# Mutating an antibody Fv against a small secreted protein from Lasiosphaeriaceae

The site on this small secreted protein from Lasiosphaeriaceae poses a mixed chemical problem. Its strands place hydrophobic side chains beside charges of both signs, and its loops are largely polar. An antibody must cover the nonpolar surface without leaving buried polar groups unpaired. All structures and binding effects here are computed, not measured.

Target sequence: MFLNPAIVAAFTLASSTFASLTTAADPDQLAKRFDGTCRIIKDSLWHYIVTIPGDGHPGCGGALLDNIRGTGYQPQNWGAGPLSNGGCETSFALPAGSADAVNRGFQAAFGGTAGC

Starting Fv: VH: DVQLQESGPSLVKPSQTLSLTCSVTGDSNTFVVWSWIRKFPGNRLEYMGYVLFGGFPYYNPSLKSRISITRDTSKNQYYLDLNSVTTEDTATYYCANTVGDYWGQGTLVTVSA VL: DIVLTQSPATLSVTPGNSVSLSCRASQSVGKHLHWYQQKSHESPRLLIKYISTLQSGIPSRFSGSGSGTDFTLSINSVETEDFGMYFCQQEKSSTETFGGGTKLEIK

Folding the sequences together gives this model.
């Protein structure tokens, strides 16, 4: 029994383009946003309490920490922990005047605003 | 599960220091900001202050000359010291996380000669 | 300090009826307004965060609304377990404050 050469050629042409159309990185999915809350205690340093809705597992808040560092600030005394409602509470200190960097870091991490 | 328990004296004399301990059991490493609240006779609540994860405190200005809030992470304990008490400091004292989703049972402290 | 004024001081209701409790702030607190319940001999219980966000385990008959300086806690079809004190609380300022409370009691 012999295969038809046309069938073999058609099989080869069908394989490469389908994978490109199914990539998961849809920009509209990245547009979803989560707003947080922010409290600042202004002393010689500015002490932040920032909440993040959703995913409140142990070690939560890492995305916020990483994205604040991405603005060039180094948070001091970082703490983070889950809330009973599934959110995350974070606490940290930065230099005075740093509120915009916290909001930019939050925006980069979650698409919303911390409201600092 | 998390449980909070206040402990300390139930009776304190005027001019003395009121010292209370909040002991936390269960998964306490999740608490980031820690608060003390009191309820006066007549059902008025007052937020006394809190301590942040790194130990930085915030105090209600009405108390700030008399209050200290501290933490001992190794013991999972949080402390309230209130100096120079008067009969007007008679209240039920609560510890809670600052978000307010976990509270202790409260402890009544009476200030009386 | 931001003063929170709750009214009425006492509200008598027959179970099954609906009620609204008022909280008015002396200045805008934005969305930083929360509601607590405290029954006799119990600790305060968080009901609602940020005006209207119902906390886990709180019955759906509770709801919150308002903006700026005027806020309302609503209880649809009050049940006997709902009687007790209700407090609003703000954390817009670093010094958090509570309202004076509304006592919800059986008529």

Numbering runs sequentially along each chain. Binder residues are labelled heavy or light, and unlabelled residues are the target's. Each round mutates the baseline, the best design up to that point.

## Round 1: heavy G54->S + light H32->G + light S93->D

Heavy G54 grazes N77, light H32 lightly touches T37 and C38, and light S93 has no stable contact. The predicted change in binding is a large decrease. Heavy S54 packs against N77, but both new light residues lack contacts. Heavy Y50 loses its hydrogen bond to R39, and light E96 its packing there. Removing the histidine ring may loosen this region, though its effect is not isolated.

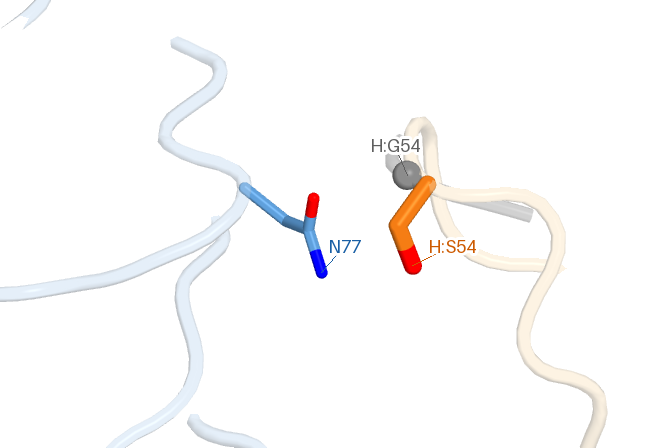
Heavy G54->S near N77, with the old binder laid onto the new pose; close-ups show old side chains gray, new ones orange and target residues blue. Throughout, dashed lines are the polar contacts of just the one model drawn; the discussion ignores those that don't recur across predictions.

## Round 2: heavy Y50->A + heavy D101->K

Heavy Y50 hydrogen-bonds to R39 and lies against R39, I41 and I49. Heavy D101 bonds to the side chain and backbone of S84. The pair is predicted to make the binder much less sticky. Heavy A50 reaches nothing, and heavy K101 keeps only the side-chain bond. The pose shifts and heavy V32 leaves G79, A80 and T90, suggesting that the disturbance spreads.

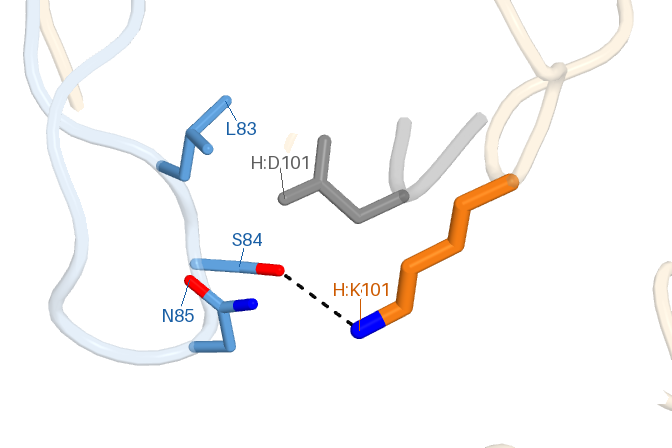
Heavy D101->K beside L83, S84 and N85.

## Round 3: heavy V33->K + heavy F53->Y

Heavy V33 rests on I49 and E89, and heavy F53 on W78 and G79. For binding, the combination is predicted to be harmful. Heavy Y53 preserves the ring's contacts, whereas heavy K33 puts a positive charge near R39. Repulsion and lost nonpolar packing are the likely costs.

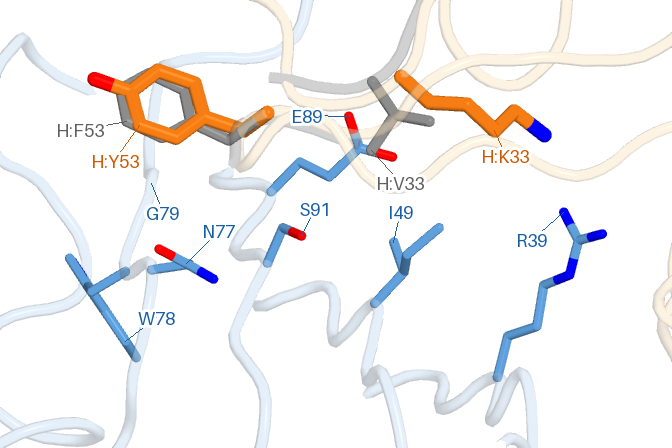
Heavy F53->Y + heavy V33->K among R39, I49, W78, G79 and E89.

## Round 4: heavy G54->S + heavy P57->A + light S93->D

Heavy P57 and light S93 lack stable contacts, and heavy G54 only brushes N77. This binder is predicted to stick about as well as the baseline. Heavy S54 again meets N77, light D93 skims R39 and I40, and heavy D101 loses a bond to S84. The contrast with round 1 suggests that light H32 is useful, although heavy position 57 also differs.

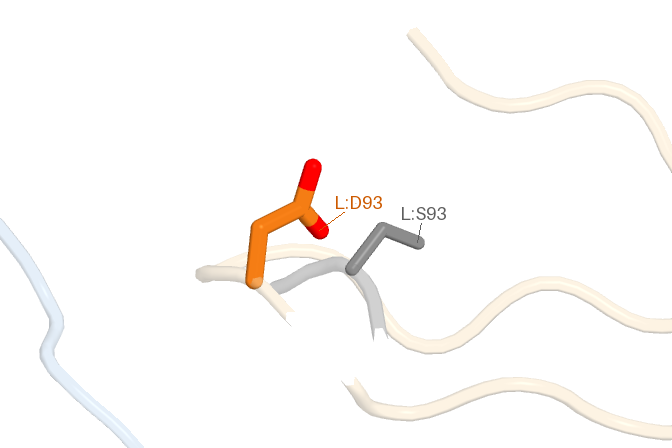
Light S93->D, with no target residue near enough to be drawn.

## Round 5: heavy Y50->N + heavy D101->E

Heavy Y50 spans R39, I41 and I49, while heavy D101 holds S84. The variant is dropped, with far weaker predicted binding. Heavy N50 hardly reaches R39 and I41, and heavy E101 bonds only to the S84 side chain. The pose moves, perhaps because nothing makes up for the lost ring.

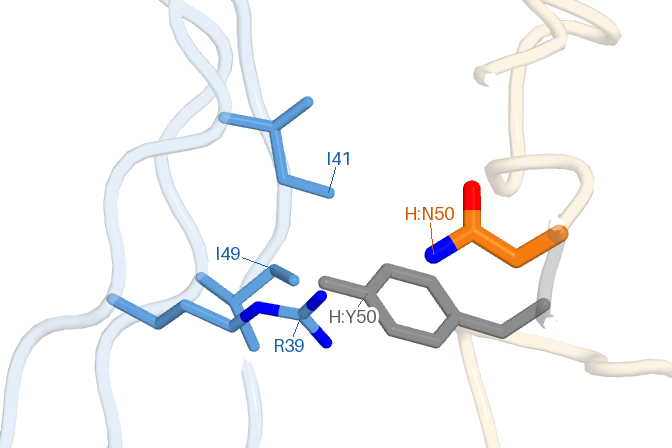
Heavy Y50->N facing R39, I41 and I49.

## Round 6: heavy V32->K + heavy T98->E + heavy D101->Y

Heavy V32 nestles among G79, A80, E89, T90 and S91. Heavy T98 grazes R39 and E89, and heavy D101 bonds to S84. The set greatly impairs modelled binding. Heavy E98 takes over the S84 bonds and heavy Y101 packs there, but heavy K32 only skims P82 and E89. A long, charged chain probably fits the valine's niche poorly.

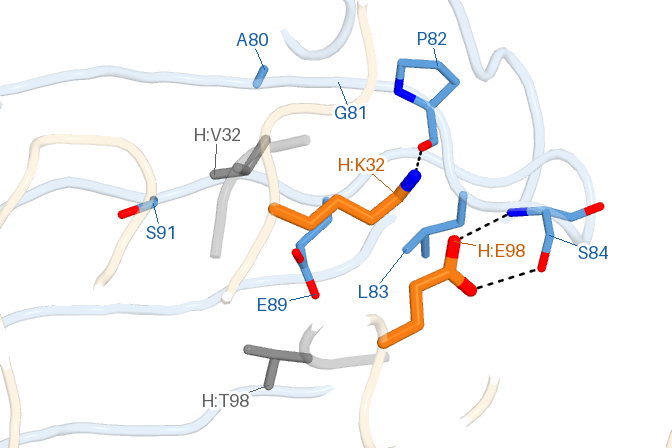
Heavy V32->K + heavy T98->E near A80, P82, L83, S84 and E89.

## Round 7: heavy Y50->N + heavy L52->K

Both original residues cover I41 and I49; heavy Y50 also binds R39, and heavy L52 touches H47. Predicted binding falls steeply. No reliable pose emerges, so new contacts cannot be read. Two polar replacements plausibly leave the isoleucines without a hydrophobic partner.

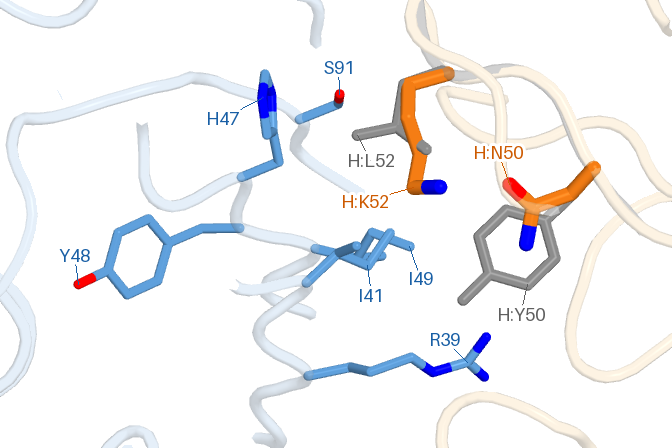
Heavy L52->K + heavy Y50->N laid onto the baseline's pose, near R39, I41, H47 and I49.

## Round 8: heavy V32->K + heavy F56->M

Heavy V32 sits between the G79–A80 and E89–S91 stretches, and heavy F56 lies against D43 and H47. The mutations render the binder far less sticky in the prediction. Its placement is uncertain. Lysine at heavy 32 is again suspect, but the lost aromatic ring could contribute.

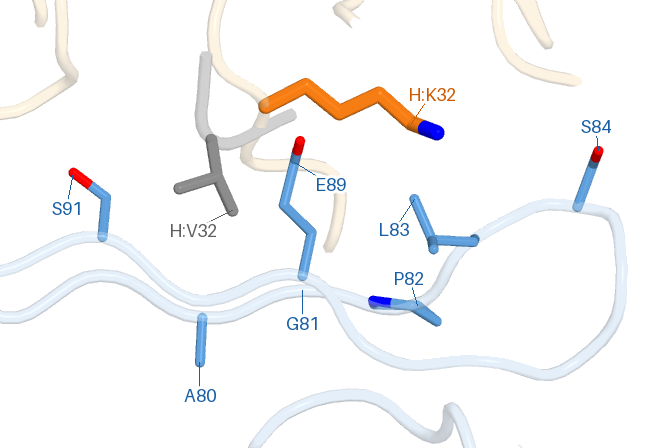
Heavy V32->K laid onto the baseline's pose, near A80, P82, E89 and S91.

## Round 9: heavy L52->F + light E91->W

Heavy L52 contacts I41, H47 and I49, and light E91 forms a salt bridge with R39. The computed effect on binding is harmful. Heavy F52 additionally reaches Y48, and light W91 lies against T37 and R39. The added bulk apparently fails to repay the lost salt bridge and the lost bond from heavy Y50 to R39.

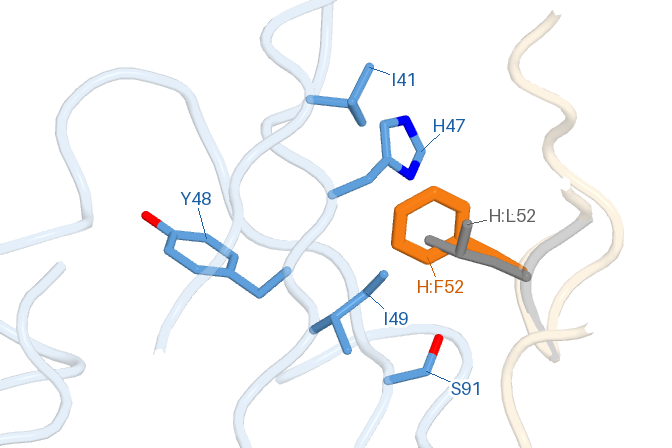
Heavy L52->F against I41, H47, Y48 and I49.

## Round 10: heavy D101->Q + heavy Y102->K + light E91->S

Heavy D101 and heavy Y102 both engage S84, and light E91 pairs with R39. This binder is expected to stick less well than the baseline. Heavy Q101 keeps the S84 bonds and adds L83, but heavy K102 loses contact. Light S91 scarcely reaches R39, and heavy Y50 no longer bonds to it, so either region may be responsible.

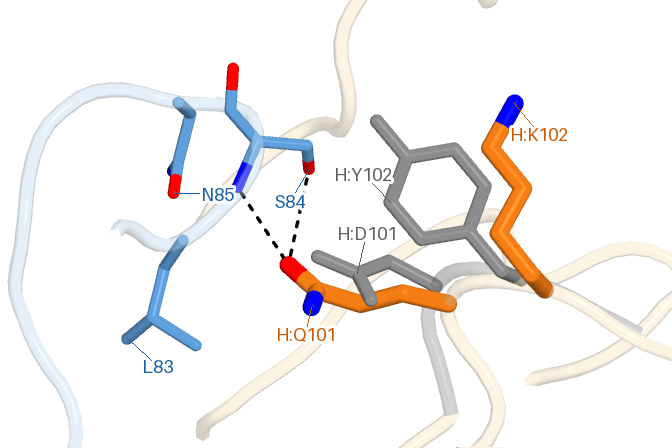
Heavy D101->Q + heavy Y102->K beside L83, S84 and N85.

## Round 11: heavy Y50->S + heavy F56->Y + heavy D101->E

Heavy Y50 covers R39, I41 and I49, heavy F56 meets D43 and H47, and heavy D101 bonds to S84. The variant shows no clear predicted gain or loss, so the baseline stays. Heavy S50 makes no contact, and heavy E101 still bonds to S84. New hydrogen bonds from heavy Y56 to D43, light H32 to C38 and light S94 to R39 may compensate for the missing ring.

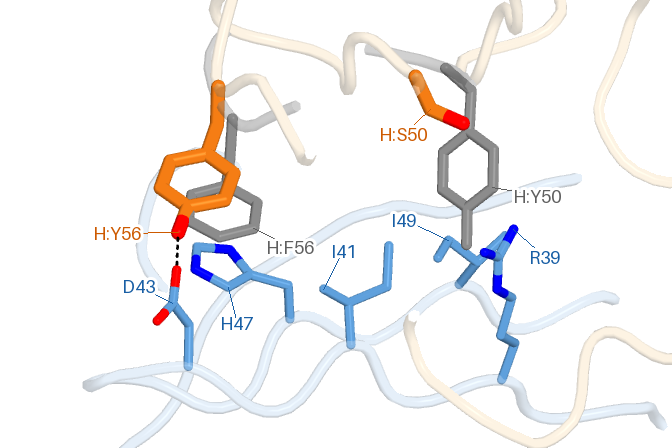
Heavy F56->Y + heavy Y50->S with R39, I41, D43, H47 and I49.

## Round 12: heavy D101->E + heavy Y102->N + light S94->Y

The two heavy residues contact S84, while light S94 brushes I40 and I41. Together the mutations severely impair predicted binding. Without a dependable pose, contacts cannot explain this. Heavy E101 is tolerated in round 11, which directs suspicion toward the other two.

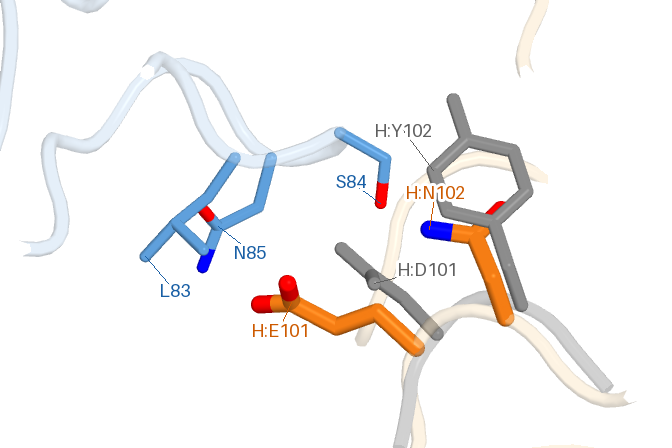
Heavy D101->E + heavy Y102->N laid onto the baseline's pose, by L83, S84 and N85.

## Round 13: heavy P57->A + light S93->D

Neither original residue touches the target steadily. Predicted binding increases, and both mutations enter the baseline. Heavy A57 remains out of contact, but light D93 and light S94 gain backbone hydrogen bonds with R39. These may outweigh the bonds that heavy D101 loses at S84. Round 4 differs only by heavy G54->S, which therefore appears to cancel the benefit.

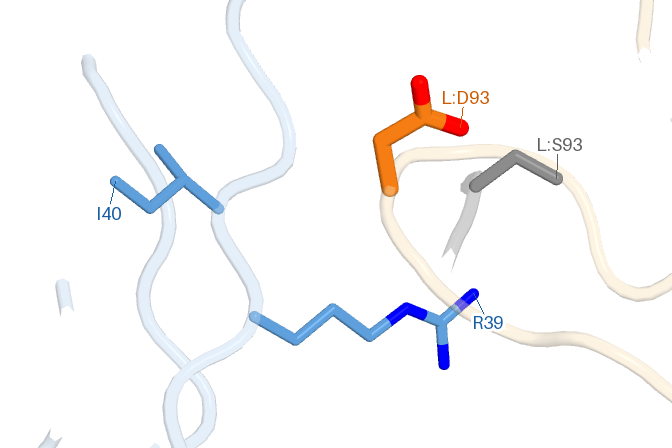
Light S93->D next to R39 and I40.

## Round 14: heavy Y50->H + light E91->L + light T95->N

All three original residues meet R39: heavy Y50 by a hydrogen bond and packing that extends to I41, light E91 by a salt bridge, and light T95 marginally. The modelled binder becomes less sticky. Heavy H50 retains only I41, and light N95 loses contact. Light L91 packs against R39 and bonds through its backbone, but reduced polar pairing with the arginine may cost more.

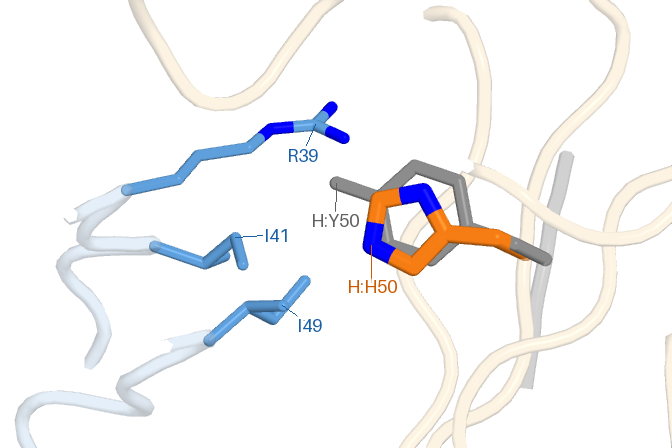
Heavy Y50->H near R39, I41 and I49.

## Round 15: heavy F56->I + light S94->A

Heavy F56 now covers I41, D43 and H47, and the light S94 backbone bonds to R39. The pair is predicted to harm binding. Light A94 exchanges that bond for packing on I41, while heavy I56 only grazes H47. A branched chain probably cannot cover this patch as a flat ring does.

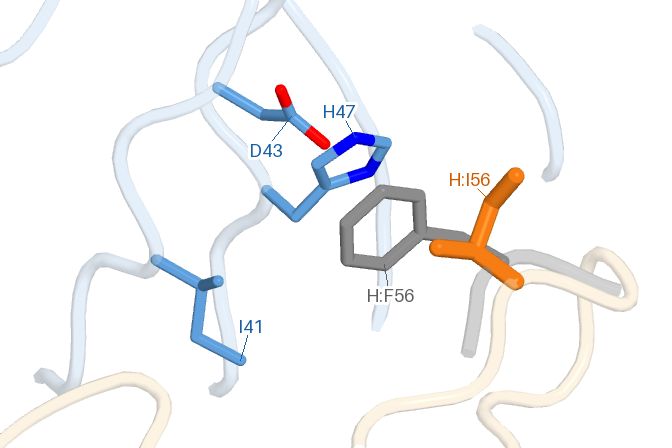
Heavy F56->I facing I41, D43 and H47.

## Round 16: heavy T98->M + light E91->N

Heavy T98 lightly touches R39 and E89, and light E91 holds its salt bridge with R39. This binder is predicted to stick better and becomes the baseline. Light N91 packs against R39 and bonds to it through the backbone, while heavy M98 has no steady contact. That salt bridge thus appears dispensable. Light L91 makes similar contacts in round 14, so these alone do not explain the gain.

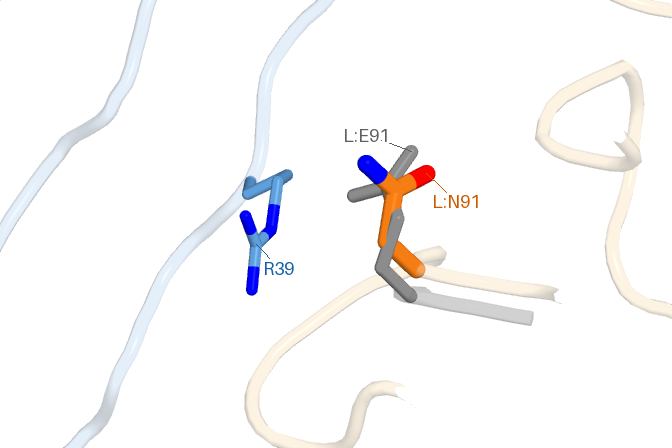
Light E91->N beside R39.

## Round 17: heavy F56->M + heavy D101->S + light N91->I

Heavy F56 lies over I41, D43 and H47, light N91 engages R39, and heavy D101 now lacks stable contact. The variant is discarded, as computed binding is far worse. No trustworthy pose results. Losing the ring and placing a hydrophobic chain beside R39 are both plausible causes.

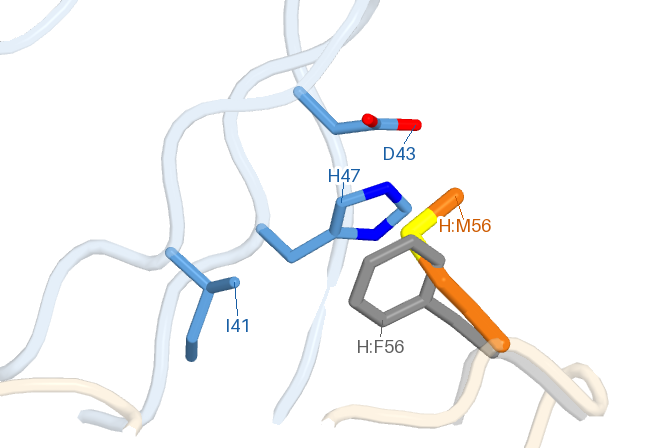
Heavy F56->M laid onto the baseline's pose, near I41, D43 and H47.

## Round 18: heavy W34->L + heavy F53->V + light Q55->N

Heavy W34 makes no steady contact, heavy F53 rests on W78 and G79, and light Q55 now only grazes N85. The set improves predicted binding and is kept. Heavy L34 stays off the target, and heavy V53 retains only G79. Light N55 hydrogen-bonds to N85, light S56 packs there, and heavy Y102 bonds to the S84 backbone. A closer fit to this polar loop is a likely reason, though no mutation is isolated.

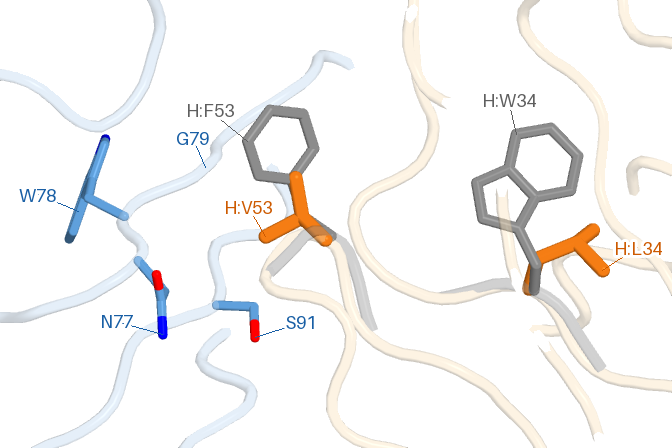
Heavy F53->V + heavy W34->L near N77, W78, G79 and S91.

## The final design and what the target favors

The best design comes from round 18, with a confidently modelled interface and far better predicted binding than the start. It carries heavy W34->L + heavy F53->V + heavy P57->A + heavy T98->M + light Q55->N + light E91->N + light S93->D.

Final Fv: VH: DVQLQESGPSLVKPSQTLSLTCSVTGDSNTFVVLSWIRKFPGNRLEYMGYVLVGGFAYYNPSLKSRISITRDTSKNQYYLDLNSVTTEDTATYYCANMVGDYWGQGTLVTVSA VL: DIVLTQSPATLSVTPGNSVSLSCRASQSVGKHLHWYQQKSHESPRLLIKYISTLNSGIPSRFSGSGSGTDFTLSINSVETEDFGMYFCQQNKDSTETFGGGTKLEIK

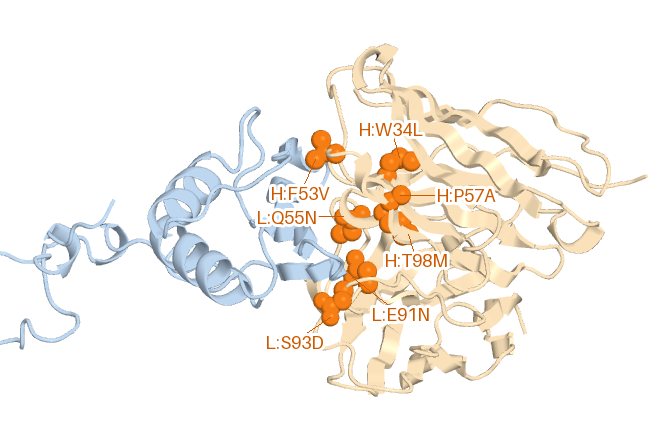
The final complex, with the target pale blue, the binder pale orange and side chains that differ from the start as orange spheres.

Because every round combines mutations, these preferences are inferences. Around R39, the predictions favor polar partners: a salt bridge from light E96, the hydroxyl of heavy Y50, and backbone bonds from light N91 and light D93. Light H32 pairs with the neighboring C38 backbone.

Over I41, H47 and I49, they favor nonpolar cover from heavy V33, heavy L52 and heavy Y58, with an aromatic ring at heavy 56. Compact heavy V32 suits the niche between G79 and S91. The S84–N85 loop is best met by hydrogen-bonding groups, such as light N55 and heavy Y102.

The predictions argue against lysine at heavy 32, 33 or 52, serine at heavy 54, and hydrophobic side chains at light 91. They also disfavor removing the rings of heavy F56, heavy Y102 or light H32, or shrinking heavy Y50 without compensating contacts.